# Reading a Helical Interface: A Minibinder Against the Flagellar Chaperone FliS

The target is the flagellar secretion chaperone FliS from Paenibacillaceae, a protein that holds flagellin subunits before export. The site poses a mixed chemical problem. Greasy and aromatic side chains lie among acidic and basic ones, so a binder must bury oil without stranding charge. The binder here is a small helical protein that meets the target with its helices 1 and 3.

Everything below, structures and outcomes alike, is computed: nobody has made or tested these proteins, and every effect on binding is a prediction.

Target sequence: MLSSPLQKYQQSSVKTASPGQLVVMLYDGAIRFVKQGIEAIEHGHIEQANTSLIKAQNVVNELMVTLNFDYPIAAELVRIYEYMIHLLITSNTKKDREPAAEALSYLIDLRESWASIAKPKTSSTTTGMEVRG

Starting binder sequence: MKSESERIKEEKEKVKMIEFIEQFAEALENLFNRYEDKFSEEDKEELKRLFSIIEDLASDIEDSPPNELYKEDVREFYKSVIKLFKVILKALNR

The two are predicted to dock like this:
Amino acid sequence: MLSSPLQKYQQSSVKTASPGQLVVMLYDGAIRFVKQGIEAIEHGHIEQANTSLIKAQNVVNELMVTLNFDYPIAAELVRIYEYMIHLLITSNTKKDREPAAEALSYLIDLRESWASIAKPKTSSTTTGMEVRG
Amino acid sequence: MKSESERIKEEKEKVKMIEFIEQFAEALENLFNRYEDKFSEEDKEELKRLFSIIEDLASDIEDSPPNELYKEDVREFYKSVIKLFKVILKALNR
Repeated sequence: MLSSPLQKYQQSSVKTASPGQLVVMLYDGAIRFVKQGIEAIEHGHIEQANTSLIKAQNVVNELMVTLNFDYPIAAELVRIYEYMIHLLITSNTKKDREPAAEALSYLIDLRESWASIAKPKTSSTTTGMEVRG
Repeated sequence: MKSESERIKEEKEKVKMIEFIEQFAEALENLFNRYEDKFSEEDKEELKRLFSIIEDLASDIEDSPPNELYKEDVREFYKSVIKLFKVILKALNR
């Protein structure tokens, strides 16, 4: 026996946690890196701009993977994320804040959308079920 | 006066955007059709309004030469697409 019915039930209870909170955290990370990249471009800090915008791209890629796995409907959003990655690459290549500012606006709007539906329905955690042998 | 390199780049960016928009419009139609049963009548009216705006912007982008107006239309297009997905996400999570 590789697993008991109780272990499967406990794993299912853990899966009722809000994966949307993880999505919002990823958006917040991407937003911070884009803002850092824009600020770096504005101050002529080229190496910091490169680093920050690449980190933002990586987080947006992580968003695509996470959303496709946890929210299959979000697979239709892949084109928005691909466009945002294109904007971040363009901003970094040209050292032009405008494409990054555009991507930032989309990230903020999407973050707000996910935050409104990711709010926990159970603010107080109920005790998990216990095994009865 | 723009350089030759700059003109070529602008033309390529427009072509990529048109392909983007066409693929996106198809994906949005498929998504709406797949989940139509989940939408209230109010949701459907807002989706129709947003989709009409998106179609008009896509048409304007396709018909426009590369310029500053084109870039503003592309921004408004994606903002409208995001609003449309917001309606869908809320409806599916009720």

In the starting model, binder helix 1 lays Phe20, Phe24, Leu31 and Tyr35 along the target's Ile73, Glu76, Arg79 and Ile80. Binder helix 3 sends Tyr78, Ile82 and Leu89 toward the target's Tyr83, Tyr106, Leu110 and Trp114. Each mutant is compared with the current lead, which at first is this design.

## Helix 3 facing Tyr83, Ile80 and Leu77

Predicted affinity for the target after Y78E: sharply reduced. In the current lead, binder Tyr78 sits on helix 3 against two target tyrosines, Tyr83 and Tyr106. With glutamate there, the model no longer settles on a reliable placement, so there are no new contacts to read. A likely reason is that a charged carboxylate is a poor substitute for an aromatic ring between aromatic neighbours. The lead stays as it was.

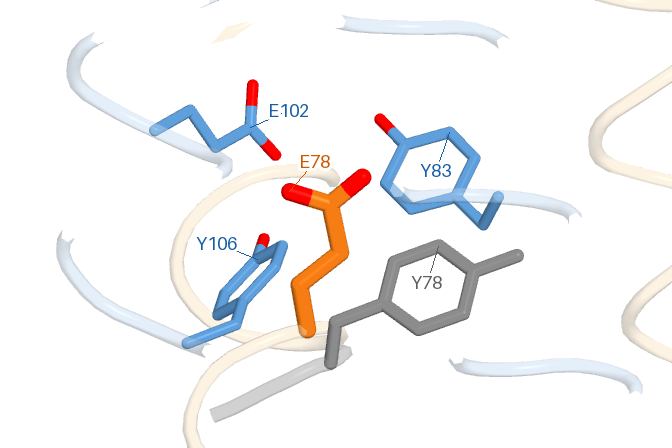
Y78E laid onto the earlier design's pose, with the old side chain in gray, the new one in orange, and target residues Tyr83, Glu102 and Tyr106 in blue. These views use one predicted model apiece and draw its polar contacts as dashes; the text goes by what most predictions agree on, which may be fewer bonds.

It is F85L whose consequences for binding are reported next: predicted binding holds at about the same level. Binder Phe85, further along helix 3, rests on target Leu77; Leu85 rests on target Ile80 instead. The binder shifts, and Leu31 and Tyr35 now reach target Pro72, while Phe24 trades Arg79 and Ile80 for Glu76. One greasy side chain replaces another, which may be why little changes. The substitution is not carried forward.

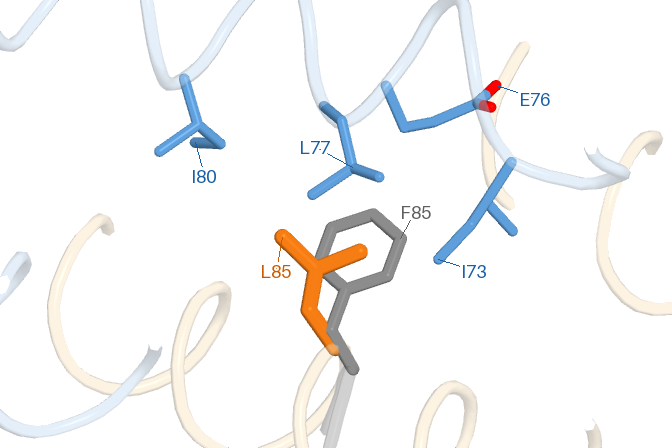
F85L, with target residues Ile73, Glu76, Leu77 and Ile80.

If you make V81Y in this binder, predicted binding goes up. Binder Val81 touches target Ile80, yet the new tyrosine makes no lasting contact of its own. Nearby, binder Gln23 gains Arg79 and Tyr78 gains Ile80, while Phe20 lets go of Arg79. These exchanges do not clearly explain the gain. V81Y joins the current lead.

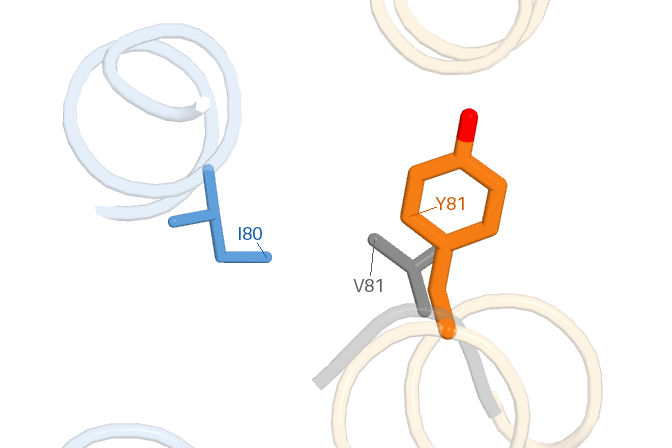
V81Y, with target residue Ile80.

## Helix 1 at Ile73 and Tyr83

Binding affinity following Y35A turns out far lower in the prediction. Binder Tyr35, near the end of helix 1, covers target Ile73. Alanine leaves the model without a trustworthy placement. The plain inference is size: a methyl group cannot cover what a tyrosine ring covers. The lead keeps Tyr35.

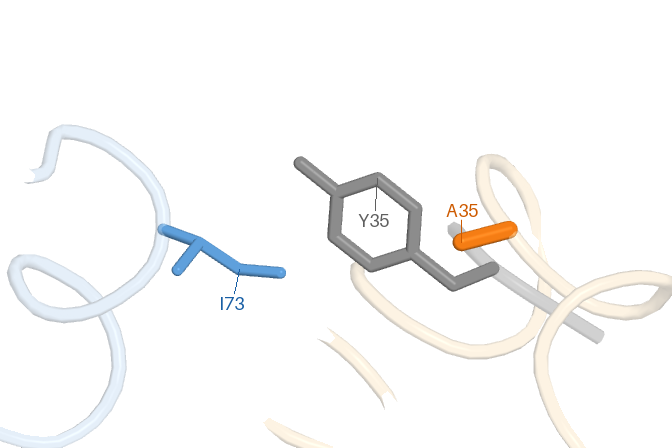
Y35A laid onto the earlier design's pose, with target residue Ile73.

The binder is altered by M17F. Its predicted grip on the target is thereby loosened. Met17, toward the start of helix 1, only grazes target Tyr83 in the current lead, and Phe17 loses even that. A rigid ring may fit this spot less well than methionine's flexible chain. Met17 remains.

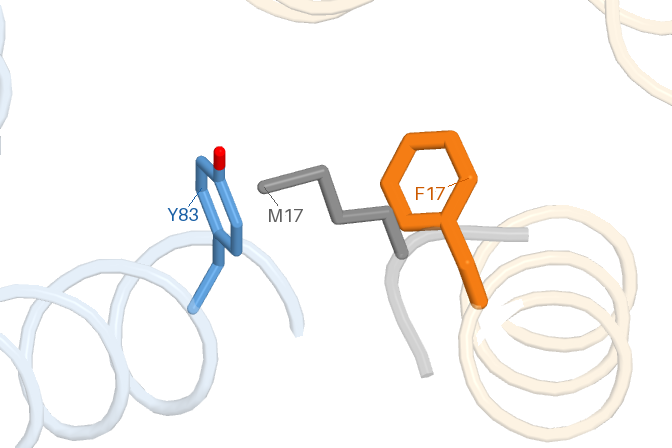
M17F, with target residue Tyr83.

## The middle of helix 3

S5E/I82V/F85I: a better binder, by prediction. Position 5, on helix 1, touches nothing on the target before or after. On helix 3, Ile82 contacts target Tyr106, Asp109 and Leu110; Val82 keeps Tyr106 and Leu110 and adds Ile80. Phe85 leaves Leu77 and Trp114, and Ile85 takes up Ile73, Glu76 and Ile80.

The binder also shifts, and its Lys86 forms a salt bridge with target Asp109, a pairing of opposite charges that may help. Against that, Leu89 loses Trp114 and Tyr78 loses Ile80. The three substitutions arrive together, so none can claim the gain. All three enter the lead.

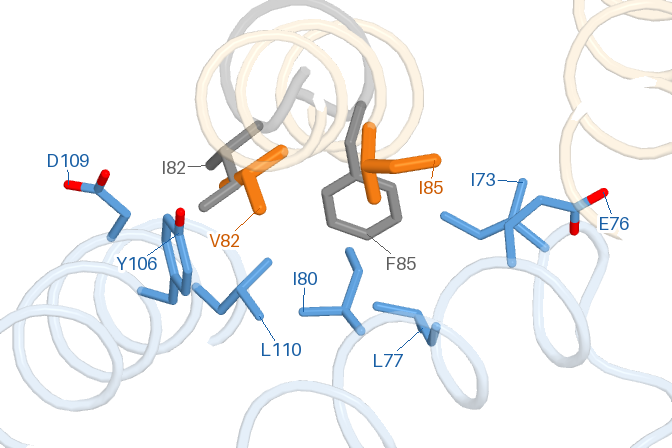
I82V and F85I, with target residues Ile73, Glu76, Leu77, Ile80, Tyr106, Asp109 and Leu110.

Predicted affinity for the target after Y81V: about unchanged. In this lead, binder Tyr81 touches target Glu76 and Ile80, and Val81 keeps only Ile80. Phe20 and Phe24 pick up Glu76 and Leu31 reaches Pro72, though Ile85 drops Ile80. The neighbours' new contacts may offset the lost ring. So the tyrosine that helped earlier is not clearly needed in this setting. The lead still carries Tyr81.

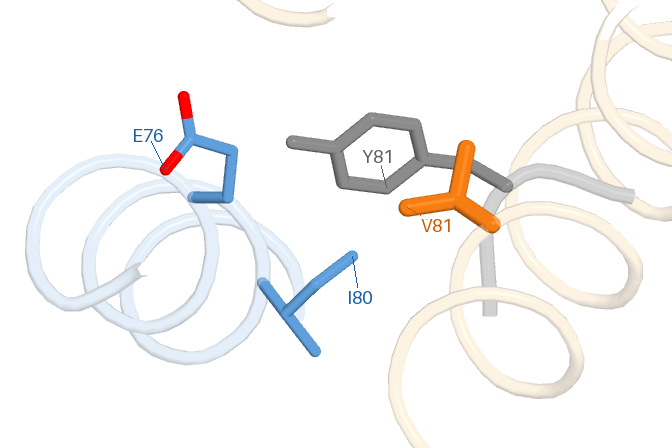
Y81V, with target residues Glu76 and Ile80.

## The length of helix 1, from Met17 to Lys38

It is L28F whose consequences for binding are reported here: predicted binding improves. Position 28, in helix 1, has no steady target contact with either side chain. The differences appear on helix 3: the backbone of Arg75 hydrogen-bonds to target Tyr106, Leu89 regains Trp114, and Asn93 hydrogen-bonds to target Tyr71. The larger ring perhaps acts indirectly, by changing how the binder itself packs. L28F is carried forward.

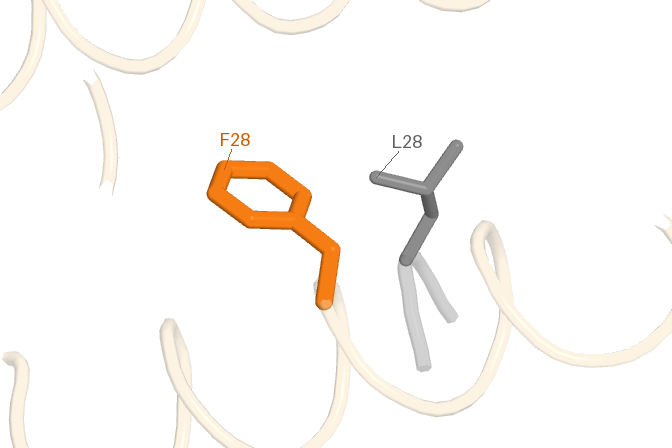
L28F, where no target residue is close enough to be drawn.

If you make M17Y/D37G/K38Q in this binder, predicted binding goes down a long way. All three positions lie on helix 1, and none holds the target steadily in the current lead. Tyr17 brushes target Tyr83 and His86, while Gly37 and Gln38 touch nothing. Elsewhere, Leu31 loses Glu76 and Lys79 loses Tyr106. Glycine is known to loosen helices, which could contribute, but the trio cannot be separated. The lead is unchanged.

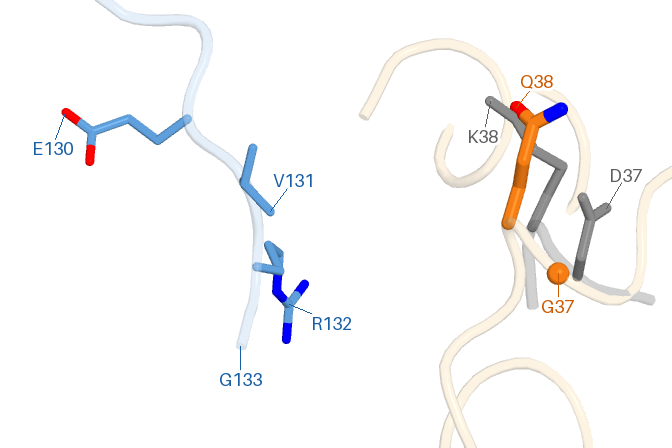
D37G and K38Q, with target residues Glu130, Val131, Arg132 and Gly133.

Binding affinity following Q23D turns out lower in the prediction. Gln23 on helix 1 has no steady partner, and Asp23 comes only faintly near target Arg79. Opposite charges might be expected to help, yet no salt bridge forms. Phe24 gains Glu76, but Leu31 loses it and Ile85 loses Ile73. The lost greasy contacts may outweigh that weak approach. Gln23 stays.

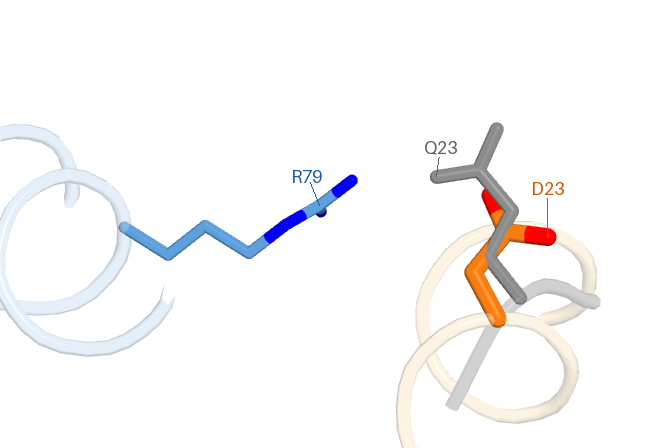
Q23D, with target residue Arg79.

## Where the two helices share Arg79, Ile80 and Tyr83

The binder is altered by Y78F/V82A/R94T. Its predicted grip on the target is thereby loosened severely. Tyr78 packs against target Tyr83 and Tyr106, and Val82 fills in beside Ile80, Tyr106 and Leu110; Arg94, in the loop at the chain's end, touches nothing. The mutant has no dependable placement. Phe78 lacks the tyrosine hydroxyl and Ala82 is smaller than valine, so either could hurt, but the test does not separate them. The lead is retained.

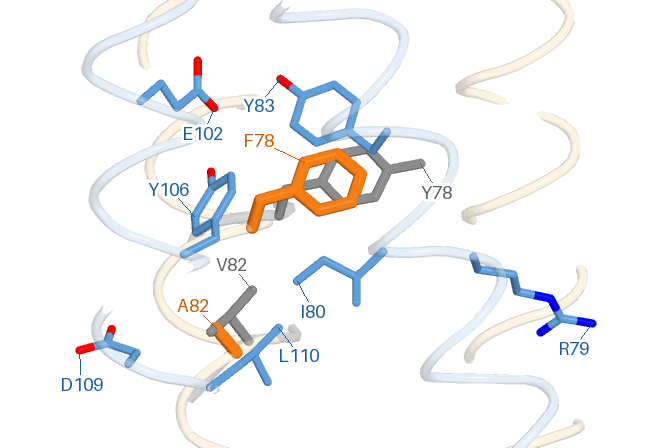
Y78F and V82A, with target residues Arg79, Ile80, Tyr83, Glu102, Tyr106, Asp109 and Leu110.

F24L: a far worse binder, by prediction. Phe24 on helix 1 has no lasting target contact in this lead, whereas Leu24 gains Arg79 and Ala27 gains Glu76. Across the interface, binder Val74 loses Tyr83. Binder Lys71 also moves away from target Lys94, which should be a relief rather than a cost. The contacts do not account for so large a drop; the missing aromatic ring may matter inside the binder. Phe24 stays.

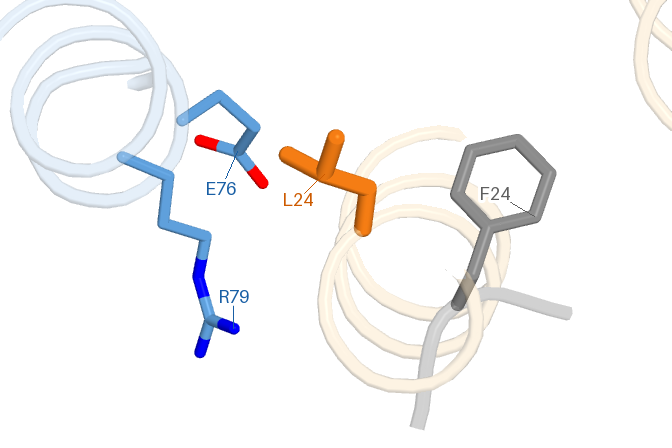
F24L, with target residues Glu76 and Arg79.

Predicted affinity for the target after F20E/K38D/Y78Q: greatly reduced. Phe20 on helix 1 lies on target Arg79, Tyr78 on helix 3 meets Tyr83 and Tyr106, and Lys38 is free of the target. No convincing placement survives. Two aromatic side chains are replaced by polar ones, a plausible cause, though their shares are unknown. The lead is kept.

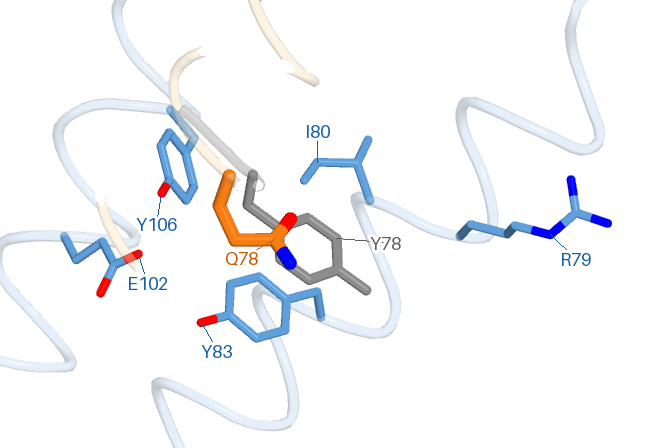
Y78Q, with target residues Arg79, Ile80, Tyr83, Glu102 and Tyr106.

It is F20E/Y81A/L92F whose consequences for binding are reported here: predicted binding worsens greatly. Glu20 gains a salt bridge with target Arg79, but also sits near target Glu82, a like charge. Tyr81 had hydrogen-bonded to the backbone of target Glu76 and touched Ile80; Ala81 only skims Ile80. Phe92 keeps leucine's contact with Pro72, while Asn93 loses its hydrogen bond to Tyr71. The new salt bridge evidently does not make up for the combined losses. None of the three is adopted.

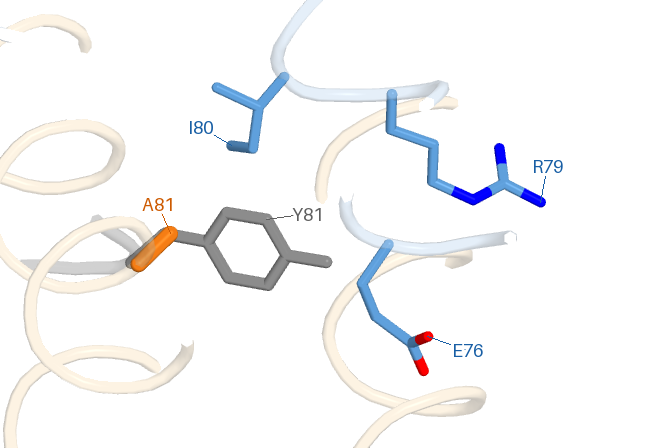
Y81A, with target residues Glu76, Arg79 and Ile80.

## The edge at Glu76, Glu102 and Tyr83

If you make A27S/R75K/E76A in this binder, predicted binding goes up. On helix 1, Ala27 merely skims target Glu76, and Ser27 hydrogen-bonds to it. On helix 3, Lys75 still packs against target Glu102 but gives up the backbone hydrogen bond to Tyr106. Binder Glu76, not to be confused with the target's, has no target contact, nor does its alanine replacement. Serine's polar group suits an acidic neighbour, but the gain belongs to the trio. All three join the lead.

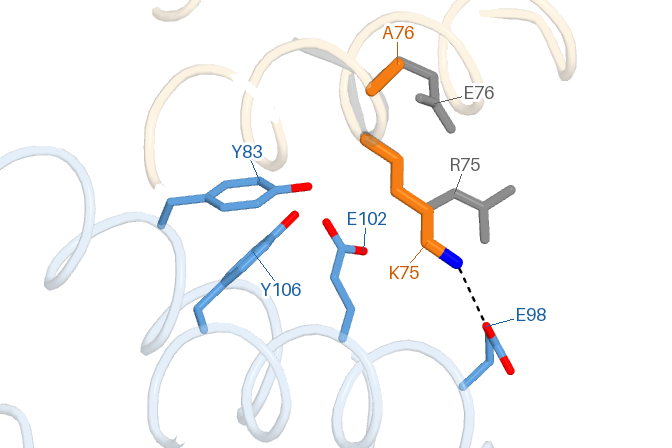
R75K and E76A, with target residues Tyr83, Glu98, Glu102 and Tyr106.

Binding affinity following V74F turns out far lower in the prediction. Val74 on helix 3 packs against target Tyr83; Phe74 holds nothing steadily, and Tyr81 loses Arg79. The bulkier ring probably does not fit where valine does. Val74 stays, and the current lead becomes the best design overall.

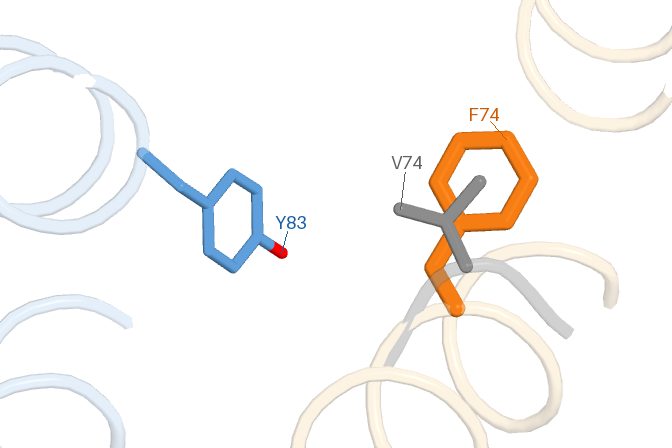
V74F, with target residue Tyr83.

That design carries S5E, A27S, L28F, R75K, E76A, V81Y, I82V and F85I. Its predicted binding is far better than the starting binder's.

Final binder sequence: MKSEEERIKEEKEKVKMIEFIEQFAESFENLFNRYEDKFSEEDKEELKRLFSIIEDLASDIEDSPPNELYKEDVKAFYKSYVKLIKVILKALNR

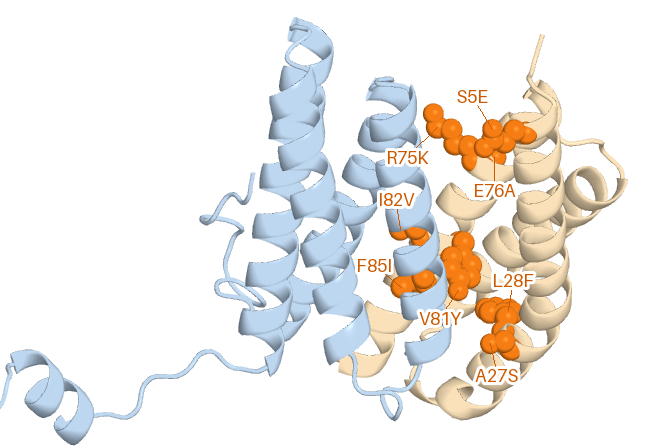
The whole final complex, with the target in pale blue, the binder in pale orange, and the side chains that differ from the start as orange spheres.

## What this target wants from a binder

The predictions favor a greasy, partly aromatic core with polar contacts around it. Tyr78, between target Tyr83 and Tyr106, is the clearest anchor: glutamate alone is very costly there, and phenylalanine and glutamine appear only in failing combinations. Tyr35 needs its bulk over the Ile73 and Pro72 region. Val74 should stay compact beside Tyr83, and Phe24 should stay aromatic even when it does not touch the target.

Positions 82 and 85 accept medium-sized greasy side chains, valine and isoleucine in the final design, though their benefit was never isolated. Tyrosine at 81 helps in one setting and is neutral in another. Phenylalanine at 28 helps without touching the target, a reminder that a binder's own packing can count.

Charge is best placed where it has an opposite partner, as with Lys86 beside target Asp109 and Glu112. Serine at 27 may serve target Glu76 well. What the predictions advise against is acid at 78 or 23, and probably at 20, where it was tried only alongside other changes. They also disfavor phenylalanine at 17 or 74, and trusting a new contact by itself: several mutants gain one and still lose predicted affinity.